The target is the phosphocarrier protein FPr from Planctomycetaceae, possibly a single domain of it.

Target sequence: MSPIAHMSGTALISRPVKLNLAQGLHIRACSRVVALVGGFDGQMRIRYGNRSADASSMFDLMQLAALPGADLVLEGQGDGAEAVLDALERFFSQTSESAE

Starting minibinder: NNNEDRDLSLPTAESIEALIAYLEKESESYLNSPAAAAEFGRFLQANADQLVAKVKGTESKEILAATERFLTFEKFRPFREAYRASQ

Predicted starting complex, target first:
């Protein structure tokens, strides 16, 4: 398998989403985001206002401090980015991180 | 100053100290069972792995000191032990 042949997803995909989780981007929610991004070989970032976080990084996500109702922008790049963005969008649409 | 985007992947001593304070307060919700303590220990390990990777090669004494404080913070010790025991 050639790593060069895998570089097909160069376009950045942006999706505005609203954070509906009742506790916002709380520590367990950050853990779930990391899990949802797990195994994705591309780049996934979450932007909140002027702050930007690597969605694969627990450290980054916990610093966003996004409150319930926050307007976020999900930014994905790479093969499979749309599927990960779909999963994140569904997760953020829930009112509880444990409702699955 | 400018209203430019801030990349949270770039730790500062202040952001590391803020993380320690936040985690210390949050840990109080995870004292009710070994499973809860292990869960919080997992959160601590995920943060530690990321922080160590991000500060590798820095010459900032302030960042290194804050990182050491995070890694050795005594109140996190029972959670780290619970996580290791759960592995």
């Amino acid at each position: 398998m050639s790593p060069i042949a895998h570089m097909s997803g160069t376009a950045l995909i942006s999706r505005p989403v609203k954070l509906n989780l009742a506790q916002g981007l709380h520590i367990r929610a950050c853990s779930r985001v990391v899990a949802l991004v797990g195994g994705f070989d591309g780049q996934m970032r979450i932007r909140y206002g002027n702050r930007s976080a690597d969605a694969s990084s627990m450290f980054d996500l916990m610093q966003l401090a996004a409150l319930p109702g926050a307007d976020l922008v999900l930014e994905g790049q790479g093969d499979g980015a749309e599927a990960v963005l779909d999963a994140l969008e569904r997760f953020f649409s829930q009112t509880s991180e444990s409702a699955e | 100053n400018n209203n430019e985007d801030r990349d949270l992947s770039l730790p500062t001593a202040e952001s590391i100290e803020a993380l320690i304070a936040y985690l210390e307060k949050e840990s109080e919700s995870y004292l009710n069972s070994p499973a809860a303590a292990a869960e919080f220990g997992r959160f601590l390990q995920a943060n530690a792995d990321q922080l160590v990777a991000k500060v590798k090669g820095t010459e900032s004494k302030e960042i290194l000191a804050a990182t050491e404080r995070f890694l050795t913070f005594e109140k996190f010790r029972p959670f780290r032990e619970a996580y290791r025991a759960s592995q």

Every structure and binding effect here comes from prediction, and none from measurement.

We begin with A46M+N47Y, in the binder's second helix. Both original residues lie against the target's M58, and N47 also hydrogen-bonds to the backbone of target F59. Predicted affinity falls sharply. The larger side chains reach more of the target, M46 touching S31 and V34 and Y47 touching I27, but the bond from position 47 disappears. The binder's N-terminal loop also loses its backbone bonds to target N50 and S52, so the added bulk may disturb the fit some distance away.

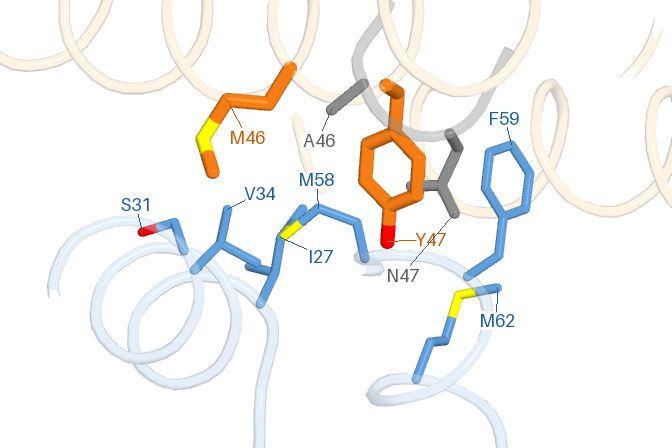
N47Y and A46M near target I27, S31, V34, M58 and F59, with old side chains gray, new ones orange and target residues blue. Throughout, dashed lines are the polar contacts of just the one model drawn; a bond that most other predictions lack is treated as absent in the text.

Still working from the starting design, we turn to S15T+L23I in the first helix. S15 only grazes target F59 and Q63, while L23 rests on M62. By the model, this design is about as likely to bind as the parent. T15 settles against target F59, M62 and Q63 and hydrogen-bonds to Q63, but I23 loses touch, and binder S9 lets go of D60. Gains and losses plausibly cancel, and the parent stays.

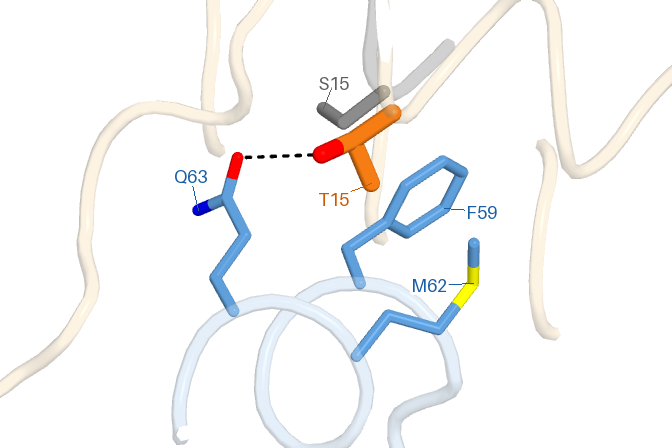
S15T beside target F59, M62 and Q63, with the old binder overlaid on the new pose.

D7L+S9E takes us into the loop. D7 forms a salt bridge with target R45, though it also sits near the negative D60, and S9 hydrogen-bonds to D60. The design is less likely to bind, by the model. Neither replacement keeps a steady contact, and the backbone bonds from binder R6 go too. Leucine cannot pair with arginine, and glutamate would bring a like charge toward D60, so either change could be responsible.

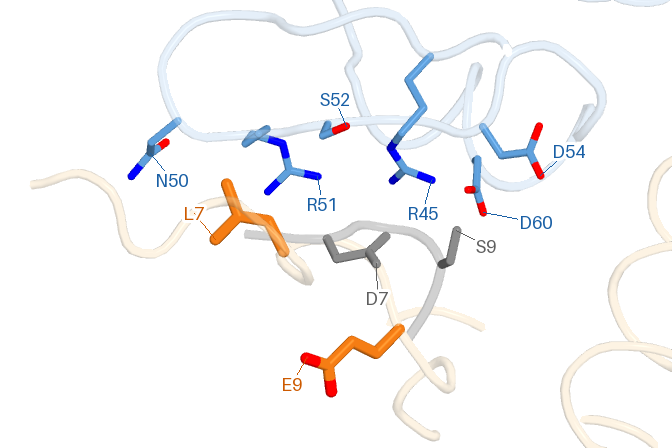
S9E and D7L with target R45, S52 and D60.

Next is L19F+L51F, one change in each helix. Both leucines touch target F59, and L19 also meets M62. There is a large fall in predicted affinity. The phenylalanines keep those partners, yet binder L23 comes away from M62 and A46 from M58. Perhaps the rings are too big and prop the surfaces apart.

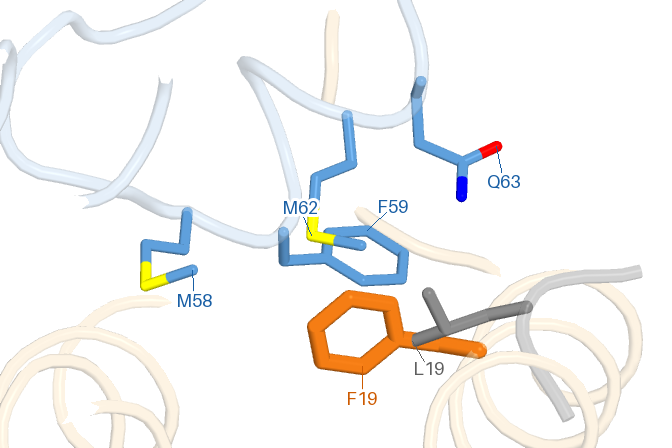
L19F with target M58, F59, M62 and Q63.

With S9E+E39N, we alter the serine bonded to target D60 and a second-helix glutamate that forms a salt bridge with target R28. The model finds this design much less likely to bind. The binder adopts a different pose, with the backbone of E9 bonding to target Q63 and N39 making no lasting contact. Losing polar anchors on both sides of the interface may leave it free to move.

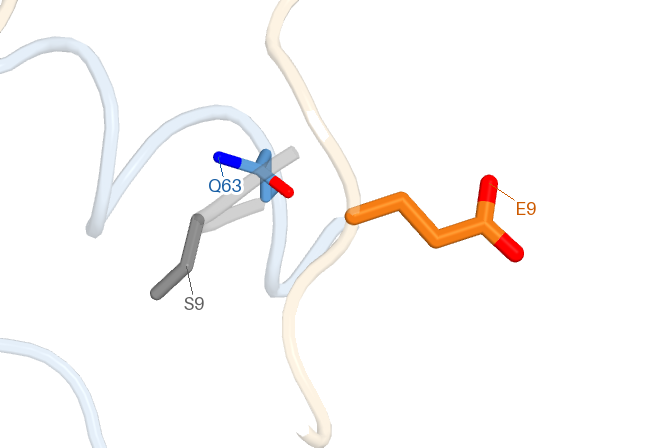
S9E and target Q63, with the old binder overlaid on the new pose.

E39V+N47G replaces that same partner of target R28, along with the asparagine lying against M58 and bonded to F59. Predicted affinity falls steeply, and the model cannot place the binder reliably. We have no new contacts to read, but valine has no charge to offer, and glycine probably leaves a gap and loosens the helix.

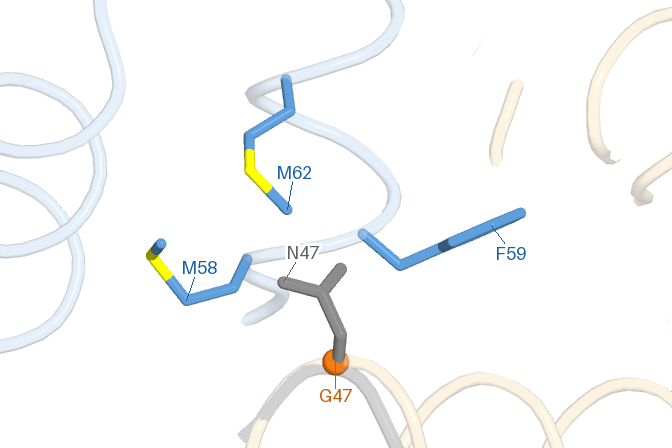
N47G with target M58, F59 and M62.

Now consider S9L+L51F, where the serine holds target D60 and the leucine touches F59. Binding is far less likely, by the model, and again no trustworthy pose emerges. Leucine lacks the hydroxyl that suits D60, and F51 may be too bulky, though we cannot separate these effects.

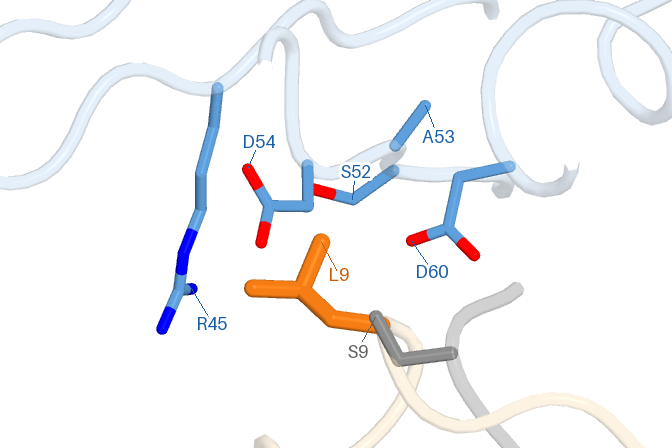
S9L with target R45, S52, D54 and D60.

D5N+P11K alters the loop again. D5 just brushes target R47 and N50, and P11 leans on F59. Here predicted affinity falls a long way, with the binder's position left uncertain. Proline may both stiffen the loop and give F59 a nonpolar neighbor, jobs that suit a flexible, charged lysine poorly.

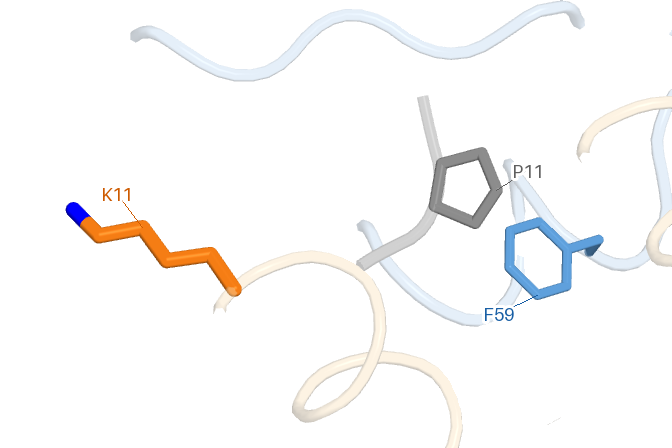
P11K near target F59, with the variant overlaid on the earlier design's pose.

In Y22I+Q50D, the first-helix tyrosine lies on target M62, and the second-helix glutamine touches and hydrogen-bonds to S57. Predicted affinity rises. D50 keeps the bond to S57 and adds bonds to the backbone of target M58 and F59, while I22 only skims M62. Binder E26 also gains a bond to the backbone of I27. A short carboxylate is well suited to capping exposed backbone NH groups at the start of a target helix, which may explain the gain, although neither change is tested alone. Both go into the new parent.

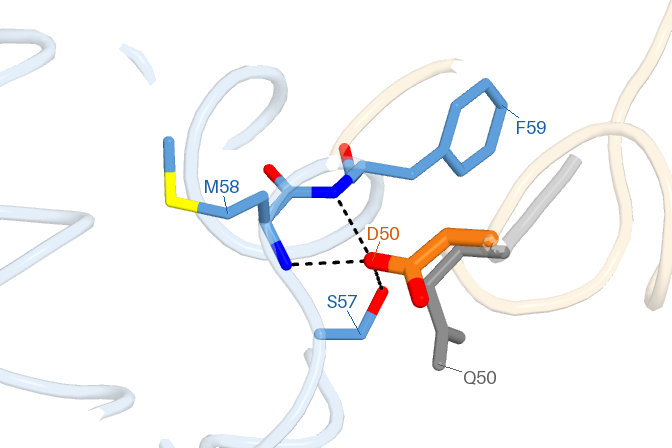
Q50D with target S57, M58 and F59.

From this parent comes S9N+D50P, replacing the serine bonded to target D60 and the aspartate bonded to S57, M58 and F59. The design is much less likely to bind, by the model. P50 retains only a contact with F59, N9 finds no steady partner, and the loop loses bonds to target N50, S52 and R45. Proline cannot reproduce the aspartate's bonds and may distort the helix.

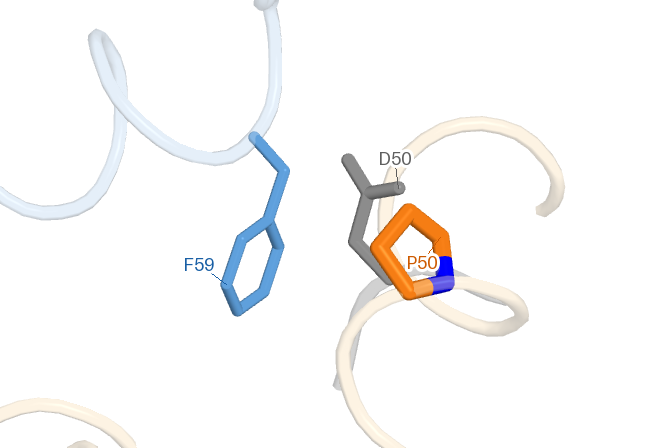
D50P and target F59, with the old binder overlaid on the new pose.

What about E26R+R42Y? E26, in the first helix, touches target H26 and I27 and bonds to the backbone of I27, whereas R42, in the second, now hardly reaches S31. Predicted affinity falls. R26 loses the glutamate's contacts, Y42 stays peripheral, and binder Y30 leaves target R28. Reversing the charge near that arginine is a plausible cause.

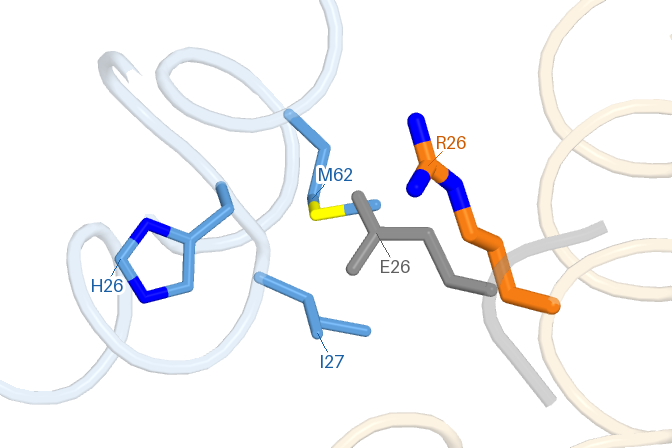
E26R with target H26, I27 and M62.

A18F+N47I pairs a first-helix alanine that has no steady target contact with the asparagine that touches target M58 and bonds to F59. By the model, this design is more likely to bind. F18 reaches target Q63 and A65, while I47 gives up the hydrogen bond and nestles against M58 and F59. The ring seems to cover unused surface, and isoleucine may fit where tyrosine was too large and glycine too small, especially with D50 now bonding to that backbone. The changes share the credit, and both are carried forward.

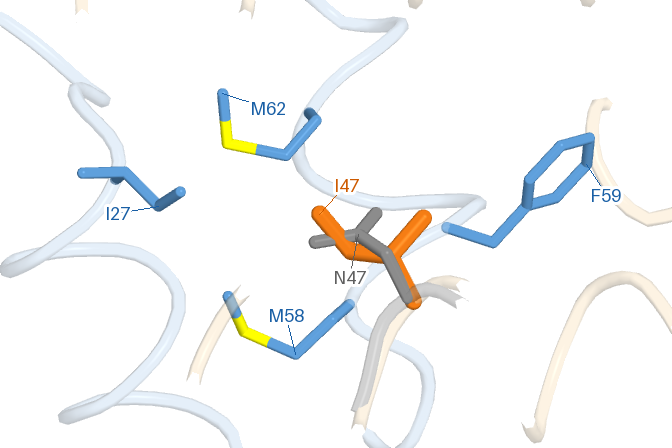
N47I with target I27, M58, F59 and M62.

E39N+D50N swaps acids for neutral amides, at the salt bridge to target R28 and at the bonds to S57, M58 and F59. Predicted affinity falls far below the parent's. The pose shifts, N39 disengages, binder N50 keeps only a contact with F59, and the loop's backbone bonds to the target's N50 and S52 vanish. Asparagine is almost the shape of aspartate, which suggests that charge matters at one or both sites.

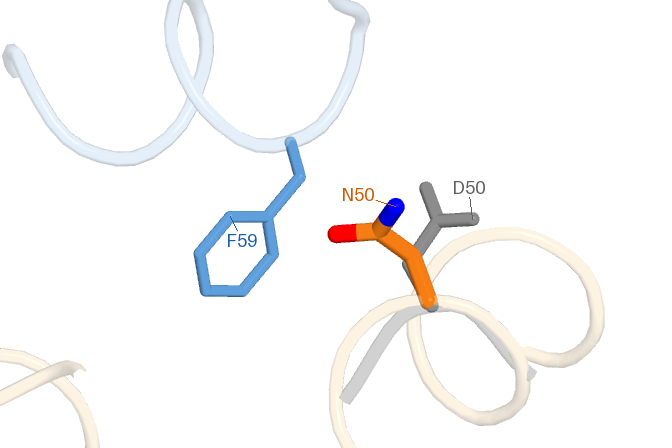
D50N and target F59, with the old binder overlaid on the new pose.

Both changes in L19G+Y30L lie in the first helix, where L19 covers target F59 and M62 and Y30 lies along I27 and R28. The model rates binding as far less likely. G19 scarcely meets M62, L30 loses contact, and the loop again sheds backbone bonds. Binder L23 and I47 pick up contacts, apparently too little to replace the nonpolar surface removed.

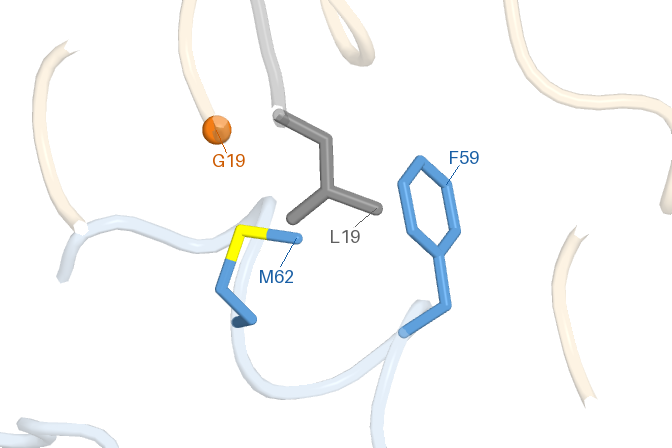
L19G with target F59 and M62.

In D5S+I47R, the loop aspartate is only lightly in touch with target N50, and the isoleucine sits against M58 and F59. A large fall in predicted affinity follows, and the model offers no dependable pose. Burying a long, charged arginine on that greasy patch is probably costly, though the loop change may contribute.

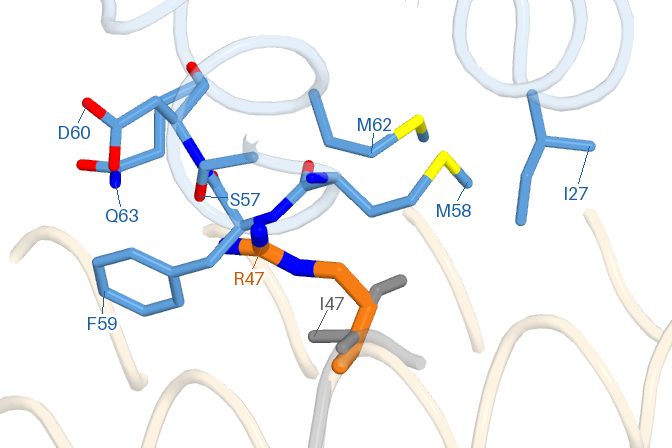
I47R near target I27, M58, F59 and M62, with the variant overlaid on the earlier design's pose.

D7Y+K54R changes the loop's salt-bridge partner for target R45 and a second-helix lysine that touches F59 and pairs with D60. This design is much less likely to bind, by the model. R54 preserves the lysine's contacts, but Y7 makes no steady ones, and binder E4 and R6 lose their backbone bonds to the target. As with leucine at position 7, losing the salt bridge may release the loop.

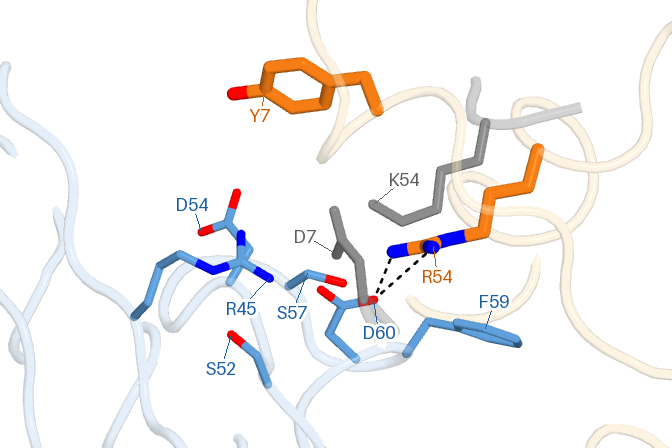
K54R and D7Y with target R45, S52, F59 and D60.

The best design overall therefore carries A18F+Y22I+N47I+Q50D. Its predicted affinity is far above that of the starting design, and the model is confident of its interface.

Final sequence: NNNEDRDLSLPTAESIEFLIAILEKESESYLNSPAAAAEFGRFLQAIADDLVAKVKGTESKEILAATERFLTFEKFRPFREAYRASQ

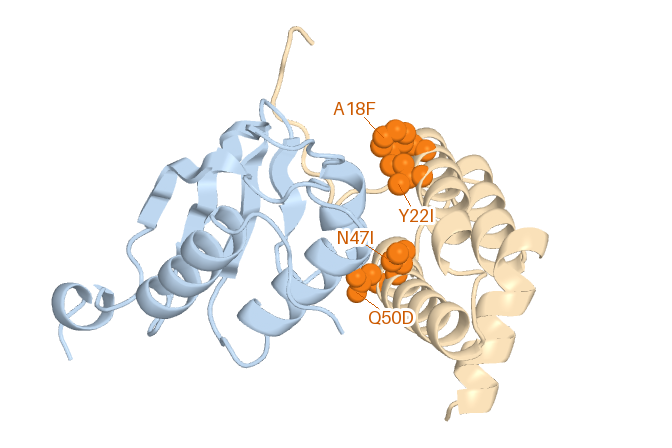
The whole final complex, target pale blue and binder pale orange, with side chains that differ from the start as orange spheres.

So what does this target want? Remembering that every change came paired with another, the predictions favor covering its I27, M58, F59 and M62 with well-fitted nonpolar side chains: binder P11, L19, I47 and L51, alongside the rings of Y30, F40 and F43. There is room for F18 beside target Q63 and A65.

Around that core, they favor aspartate at binder position 50 for target S57 and the neighboring backbone, glutamate at 26 for the I27 backbone and at 39 for R28, and lysine at 54 for D60. The binder's loop should lie along the target's strand, with R6 and L8 bonding through their backbones, D7 paired with target R45, and a small serine at 9 for D60.

The predictions argue against removing those acids, replacing S9 or P11, forcing rings into positions 19, 47 or 51, leaving glycine-sized holes in the core, or burying a charge at 47. Extra contacts appear to be of little use when they come at the cost of the loop's hold on the target.